# An antibody Fv against a DUF2442 domain-containing protein

## The starting design

The target was a DUF2442 domain-containing protein from Acidimicrobiales. All structures and binding outcomes described here came from computation, not from measurement.

Target: MDASRPPQAVEVQARQPFKLWIRFDDGVSGIVDLAEWSTRGVFTAWSDVSFFRTAHVRPYGAIAWGQDDALELDPTSMYMDLTGKSFEDLHPKPWPDLVS

Starting Fv: VH: QVQLQQSDAELVKPGASVKISCKASGYTFVDNLIHWVKQKPEQGLEWIGYILPYKSSAKYNEKFKGKATLTADKSSSTAYMQLNSLTSEDSAVYFCKMSPFGYWGQGTTLTVSS VL: DIVMTQSQKFMSTSLGNRVSVTCKASQNVDDIVAWFQQKPGQSPKTLIYSASTRQSGVPDRFTGSGSGTDFTLTINNVQSEDLAEYFCQQDYDFPRTFGGGTKLEIK

Backbone model:
Amino acid sequence: MDASRPPQAVEVQARQPFKLWIRFDDGVSGIVDLAEWSTRGVFTAWSDVSFFRTAHVRPYGAIAWGQDDALELDPTSMYMDLTGKSFEDLHPKPWPDLVS
Amino acid sequence: QVQLQQSDAELVKPGASVKISCKASGYTFVDNLIHWVKQKPEQGLEWIGYILPYKSSAKYNEKFKGKATLTADKSSSTAYMQLNSLTSEDSAVYFCKMSPFGYWGQGTTLTVSS
Amino acid sequence: DIVMTQSQKFMSTSLGNRVSVTCKASQNVDDIVAWFQQKPGQSPKTLIYSASTRQSGVPDRFTGSGSGTDFTLTINNVQSEDLAEYFCQQDYDFPRTFGGGTKLEIK
């Protein structure tokens, strides 16, 4: 049953500085760099290394931080960066887009 | 300039509760962790837990679960630690500390005496 | 829990000397170690974070080194104002833990 749903993150490990190693359920894995986010609003909390190391995978594959999942990111853009796939490659439409 | 100003020393009886405050200035309160630390002269320093005011997200050292409750008031930029069911073992100096750059409050001395 | 061990509880030295305070972690903490100075009657002051990065305003006679499990704070050209207790702390994992402290006395 290989439906056209996007692959889901299944494992994450925090790496310094501001990096994650991520593995997806299709076997894709790699290192992504989150430093661009580390100065944006509440993600400045990642500068606390022990807090950044709380990174974990939620049900349905979101990446979260904190015991109560206070911060979350959807890893879809990370998957696209690791594989070179586009959003359309991951979410194919059932028919042509005829609106212009 | 980051500053953390803590409430005054407390003298309380066993079994009571106390609420220690830590008022922050000079940074974005909601986005930064405030850690709490206990210091006893012969037992050194112990980490109690943190509060991230965003969503009032907290984490506790297992040793202090049930003893300490961490809260935050975003409108006054103040973090609080409540200590319950006080005993003489809770007599200590308590510090708040902002992460990651290590700005410390001046400390609040708690004396639990019958 | 990660245990941080400072094997020297007391150290005594003279003005101008070089001293080294050591700290050993019970497991790898990468370089995620901080050093604090606490003068008598005062709150702690951060000297070093990330094992070797000086906090703003800290004199360059304070240097930090190490990674993994073994860490050192070195104070060069010891001054009278360096009379204090020195602590290491790991910020790598929860619960955060501190060394037992090293009291520096100046003859």

Numbering is sequential along each chain. Binder residues are marked VH or VL, and unmarked residues belong to the target.

The Fv sat across a largely helical stretch of the target, from G41 to T54. CDR-H1 covered G41, V42 and A45, while CDR-H2 reached Q67 and D68 in a neighbouring loop and A70 and L71 on a strand. CDR-H3 lay against S47, and the VL loops met V49, S50, F51, R53 and T54. In the middle, D48 hydrogen-bonded to VH H35 and VH S99 and formed a salt bridge with VL R96.

Each trial was built on and compared with the best design so far, called the reference.

## CDR-H2 and CDR-L3

Trial 1, VH S57->Y, replaced a serine that hydrogen-bonded to D68. Computed binding went down sharply, and the complex could not be modelled reliably. A bulky ring probably could not reproduce serine's short polar contact with this loop.

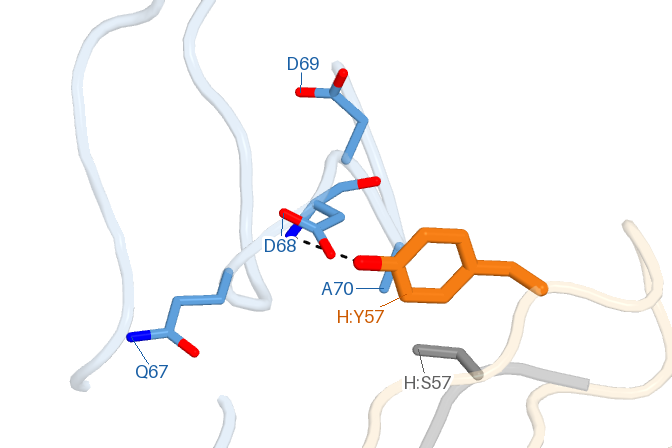
VH S57->Y beside target Q67, D68, D69 and A70, with the old side chain gray, the new one orange and target residues blue. Each close-up shows one of several predicted models, with close polar atoms joined by dashes; some don't hold up in repeat predictions, and the text doesn't count them.

Next door, trial 2 made VH A58->T, where alanine only grazed D68. The modelled interface improved, and this variant became the reference. Threonine brushed both Q67 and D68, and VH D31 gained a backbone hydrogen bond with A45. Such light contact suggests an indirect effect, perhaps on how the loop was seated.

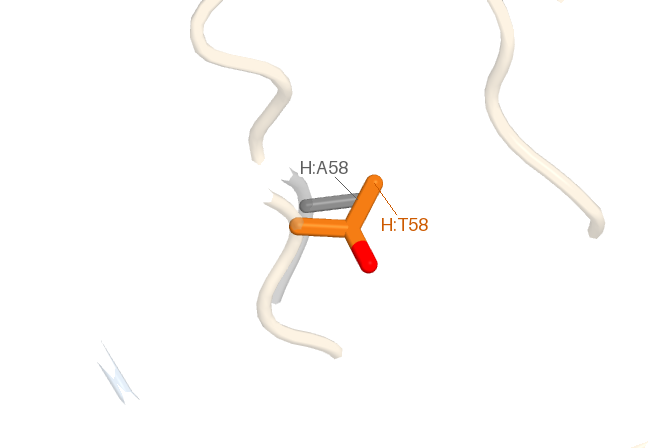
VH A58->T, with no target residue near enough to be drawn.

Trial 3, VL F94->T, removed a ring resting on S50, F51 and T54. It was predicted to be very damaging and left the binding position uncertain. In this background, the ring's packing may have been needed to steady the complex.

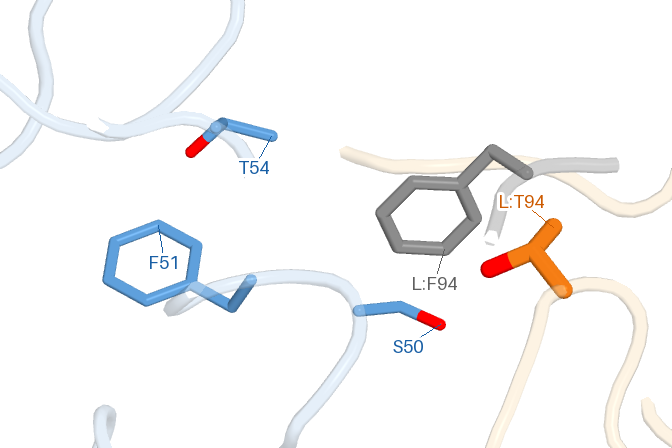
VL F94->T with target S50, F51 and T54.

Trial 4 combined VH L52->F / VH S99->G / VL I32->V / VL D91->Q. The leucine had touched A45 and F51, the serine had hydrogen-bonded to D48, the isoleucine had lain on V49, and the aspartate's backbone had bonded to that of S50. Computed binding went up, and all four were carried forward.

VH F52 spread across V42, A45, F51, A70 and L71, a hydrophobic patch well suited to an aromatic ring. VH G99 gave up the bond to D48, but VH P100 now packed against D48 and VH F101 against S47. Both VL positions kept their contacts. Better filling of the patch is a plausible explanation, although no substitution was tested alone.

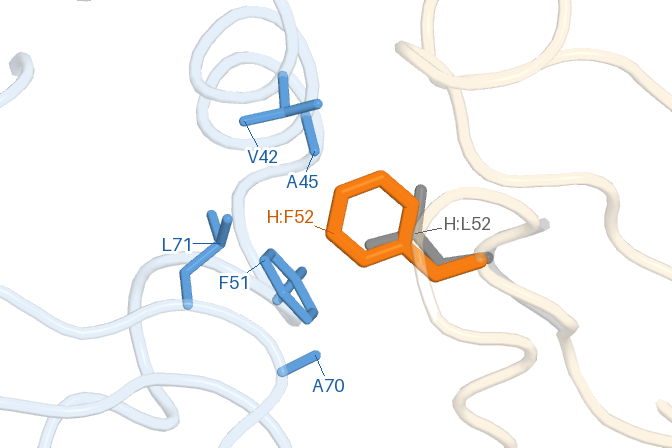
VH L52->F among target V42, A45, F51, A70 and L71.

## The VH loops

Trial 5 made VH N32->K / VH L33->N / VH S57->T / VL Y92->P. The original residues had, respectively, skimmed T44, packed on A45, D48 and F51, bonded to D68, and held R53 by packing and hydrogen bonds. The modelled interface deteriorated severely, with no dependable placement. Nonpolar packing and polar contacts were disturbed together, so the cause could not be singled out.

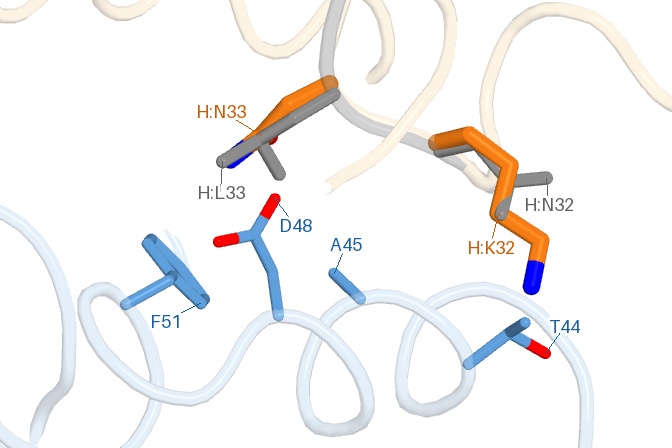
VH L33->N / VH N32->K, overlaid on the earlier design's pose, with target T44, A45, D48 and F51.

Trial 6 exchanged D68's serine partner for arginine, VH S57->R. This was predicted to weaken binding greatly, and no trustworthy complex emerged. Arginine can pair with aspartate, but its length probably did not suit a site that serine already reached.

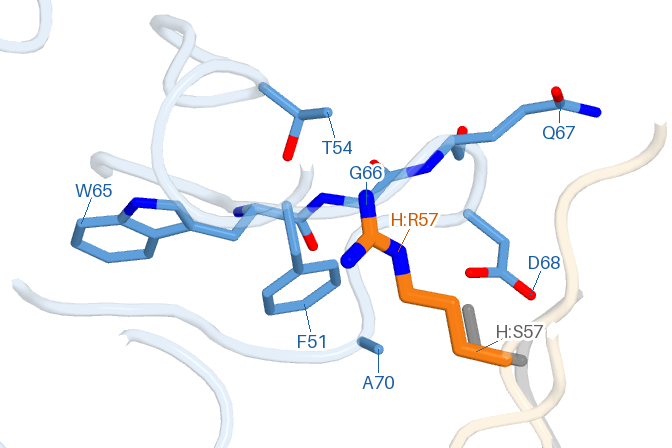
VH S57->R, overlaid on the earlier design's pose, with target F51, T54, G66, Q67 and D68 among the residues drawn.

Trial 7 was VH D31->N / VH Y50->E / VH S57->A / VH P100->I. The aspartate had lain on G41 and V42 and bonded to the V42 backbone. The tyrosine had packed on F51, the serine had bonded to D68, and the proline had covered S47 and D48. Computed binding fell steeply, again without a credible pose. Losing the serine hydroxyl or putting a charge against F51 could each have contributed.

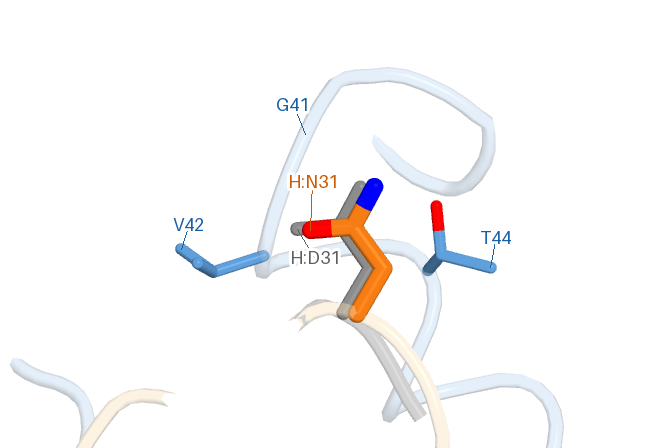
VH D31->N, overlaid on the earlier design's pose, with target G41, V42 and T44.

## CDR-L3 and CDR-H3

Trial 8 introduced VH V30->F / VH Y54->S / VL Y92->R / VL D93->N. VH V30 had been marginal to V42, and VH Y54 had covered V42 and L71. VL Y92 had held R53, which also formed a salt bridge with VL D93. The set was predicted to be strongly damaging.

VH F30 found no stable contact, and VH S54 hardly reached V42. VL R92 put a positive charge beside R53, while VL N93 offered only a hydrogen bond. Thinner hydrophobic packing and charge repulsion probably both played a part.

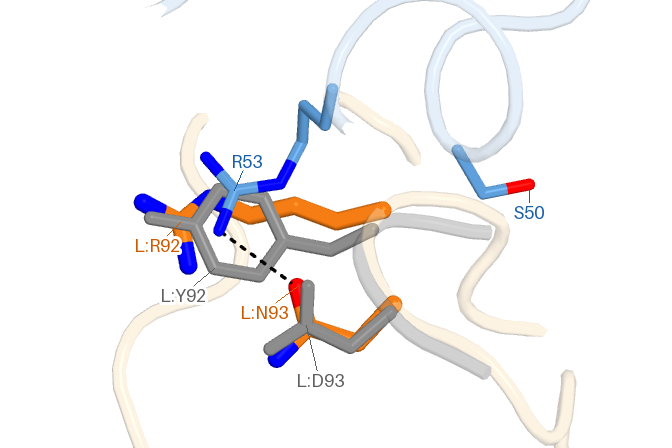
VL Y92->R / VL D93->N with target S50 and R53.

Trial 9, VL R96->Q, replaced the arginine that formed a salt bridge with D48 and hydrogen-bonded to S50. It was predicted to strengthen binding and became the reference. Glutamine hydrogen-bonded to both residues, and the backbones of VL Q91, VL Y92 and VL D93 each gained a bond to S50. The shorter side chain may have let CDR-L3 settle around S50, outweighing the lost charge pair.

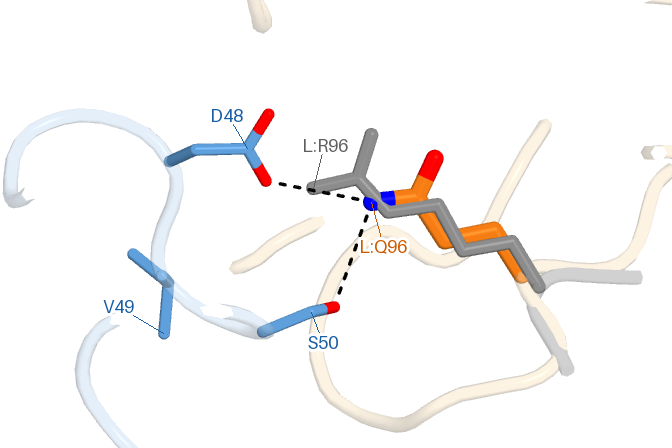
VL R96->Q with target D48, V49 and S50.

Trial 10 made VH P100->F / VH F101->R / VL D93->E / VL F94->V. The VH pair had packed around S47 and D48, VL D93 had engaged S50 and R53, and VL F94 had rested on S50, F51 and T54. Computed binding dropped substantially.

The pose shifted. VH F100 kept its packing and VL E93 its salt bridge, but VH R101 made no lasting contact and VL V94 only skimmed S50. Several backbone bonds to S50 disappeared, as did one the reference made from VH T58 to Q67. The cost may have come from this general loosening.

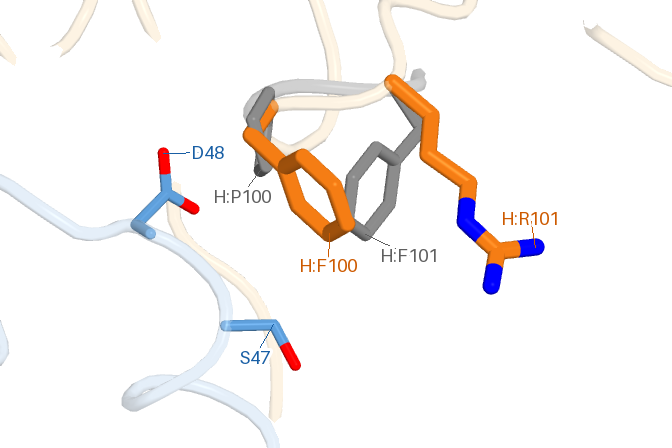
VH P100->F / VH F101->R with target S47 and D48.

## CDR-H1 and CDR-L3

Trial 11 combined VH D31->Q / VH L33->N / VH Y50->M / VL D93->Y. These sites had supplied the bond to the V42 backbone, the packing over A45, D48 and F51, further packing on F51, and the R53 salt bridge. The modelled interface deteriorated markedly.

VH Q31 lost the V42 bond, and VH N33 traded its packing for a hydrogen bond to D48. VH M50 still touched F51, while VL Y93 merely lay against R53. CDR-H2 also lost its bonds to Q67 and D68. The new contacts apparently could not compensate.

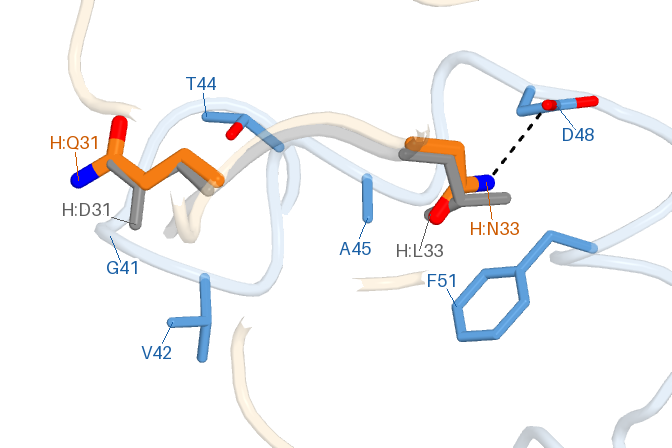
VH D31->Q / VH L33->N with target G41, V42, T44, A45, D48 and F51.

Trial 12 changed only the aspartate bonded to the V42 backbone, with VH D31->F. A large fall in computed binding followed. Phenylalanine still packed on G41 and V42, and its backbone bonded to T44, but the bonds to V42 and A45 were gone. A short carboxylate can accept a hydrogen bond from a backbone NH, which probably suited this spot better than a ring.

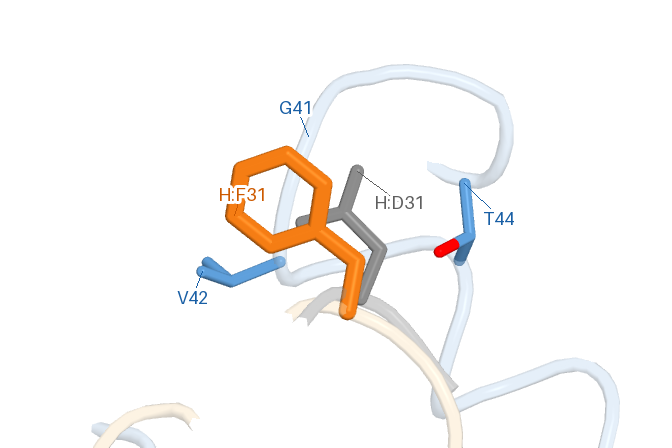
VH D31->F with target G41, V42 and T44.

In trial 13, VH N32->H enlarged a residue in faint contact with T44. The substitution was predicted to be tolerated, without benefit, and was not kept. Histidine packed on T44, but this contact seemed to add little.

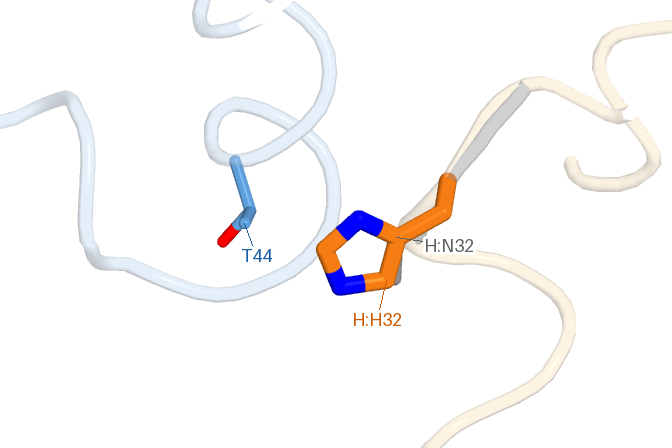
VH N32->H with target T44.

Trial 14, VH D31->M, put a flexible nonpolar chain in place of the aspartate that met G41, V42 and A45. Computed binding went far down. Methionine preserved the packing and the A45 backbone bond but not the bond to V42, and VH L33 slipped off A45. Together with the phenylalanine result, this suggested that packing alone was insufficient here.

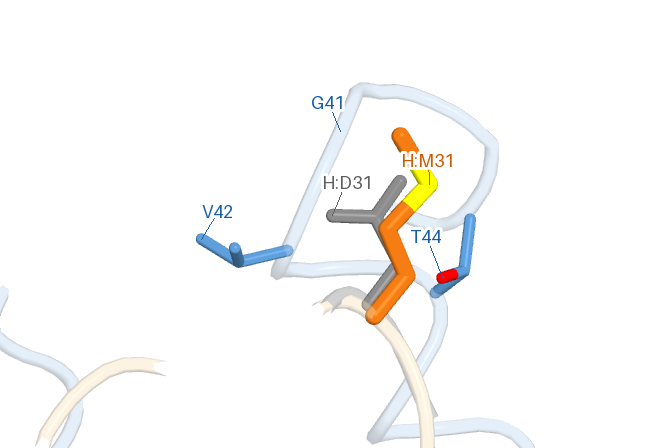
VH D31->M with target G41, V42 and T44.

Trial 15, VL D93->P, altered the residue that paired with R53 and bonded to S50 through its backbone. It was predicted to weaken binding. Proline, lacking both a charge and a backbone NH, made no consistent contact. VL D30 picked up a salt bridge with R53, which may have limited the damage.

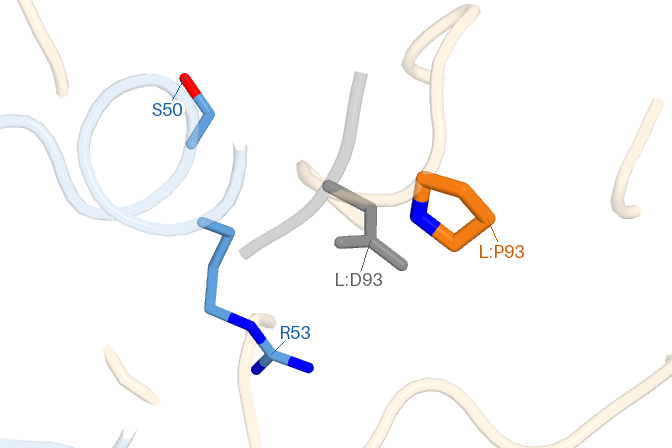
VL D93->P with target S50 and R53.

Trial 16 applied VL F94->T to the current reference, again removing the ring from S50, F51 and T54. This time computed binding stayed about level, and the reference stood. Threonine scarcely touched S50, and backbone bonds to S50 and Q67 were lost, so the contacts did not explain the tolerance. The substitutions adopted since trial 3 may have made the ring less necessary.

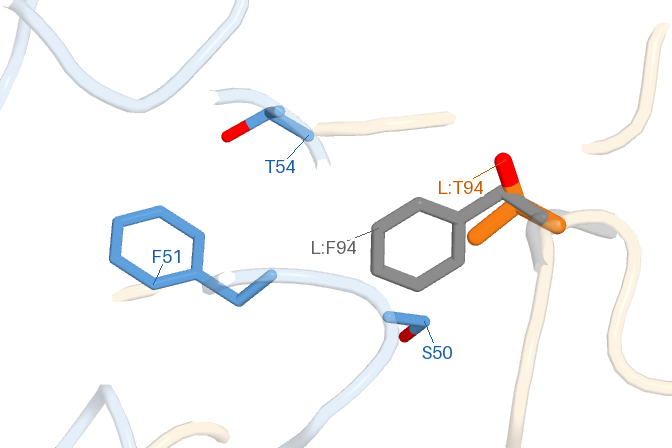
VL F94->T beside target S50, F51 and T54.

Trial 17, VH L33->V, shortened the leucine spanning A45, D48 and F51. The modelled interface deteriorated badly. Valine kept D48 and F51 but missed A45, while VH F101 came off S47. Leucine's reach therefore seemed to matter as well as its hydrophobicity.

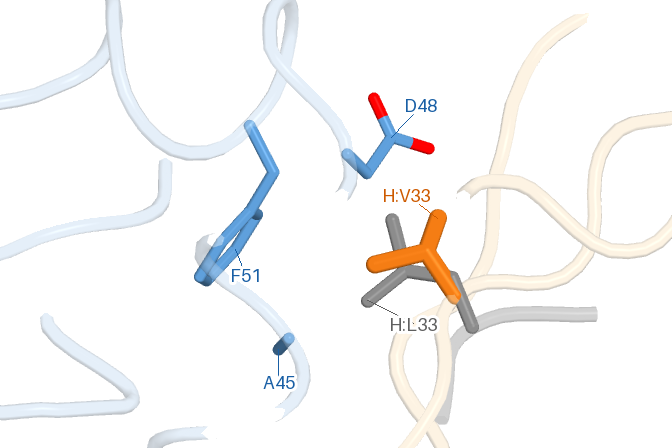
VH L33->V with target A45, D48 and F51.

Trial 18 placed an acid at the same packing site, VH L33->E. It was predicted to be severely damaging, and the Fv could not be placed with confidence. Glutamate would probably have sat between nonpolar side chains and close to the like charge of D48.

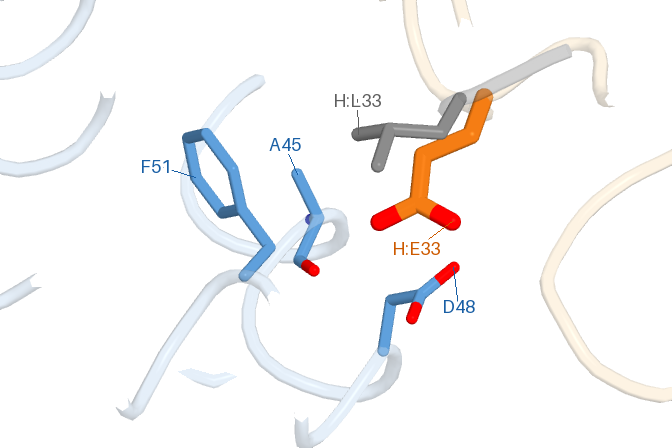
VH L33->E, overlaid on the earlier design's pose, with target A45, D48 and F51.

## The resulting complex

The best design came from trial 9 and carried VH L52->F / VH A58->T / VH S99->G / VL I32->V / VL D91->Q / VL R96->Q. Its interface was modelled with confidence, and its predicted binding was far better than that of the starting Fv.

Final Fv: VH: QVQLQQSDAELVKPGASVKISCKASGYTFVDNLIHWVKQKPEQGLEWIGYIFPYKSSTKYNEKFKGKATLTADKSSSTAYMQLNSLTSEDSAVYFCKMGPFGYWGQGTTLTVSS VL: DIVMTQSQKFMSTSLGNRVSVTCKASQNVDDVVAWFQQKPGQSPKTLIYSASTRQSGVPDRFTGSGSGTDFTLTINNVQSEDLAEYFCQQQYDFPQTFGGGTKLEIK

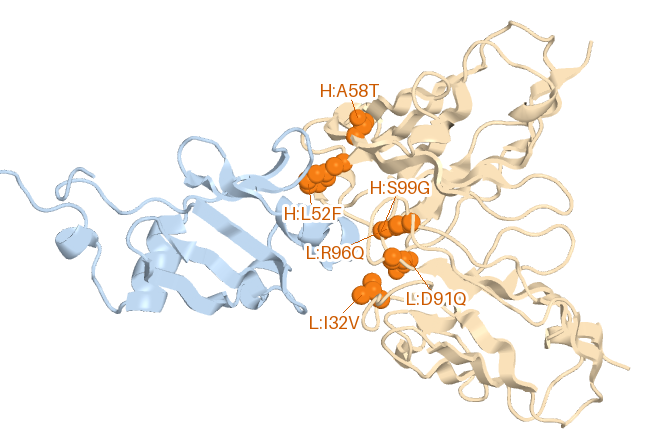
The whole final complex, with the target pale blue, the binder pale orange and side chains that differ from the start as orange spheres.

## What the target wants from a binder

The predictions favored nonpolar cover over V42, A45, F51, A70 and L71. Leucine at VH 33 had the clearest support, since shorter, polar and acidic replacements all fared poorly. Aromatic rings at VH 50, VH 52 and VH 54 completed the cover, although they were changed only in combinations.

At the edges, the predictions favored short polar side chains: aspartate at VH 31 for the V42 backbone and serine at VH 57 for D68, with threonine at VH 58. In the centre, neutral glutamine at VL 96 was preferred to arginine, bonding to D48 and S50 alongside the bond from VH H35 to D48. R53 was best served by VL Y92 and an acidic VL D93. VH 32 accepted histidine, whereas the need for a ring at VL 94 depended on the background.

The changes to avoid, according to these predictions, were bulk at VH 57, nonpolar replacements for VH D31, a smaller or charged residue at VH 33, proline at VL 93 and, less certainly, a positive charge facing R53.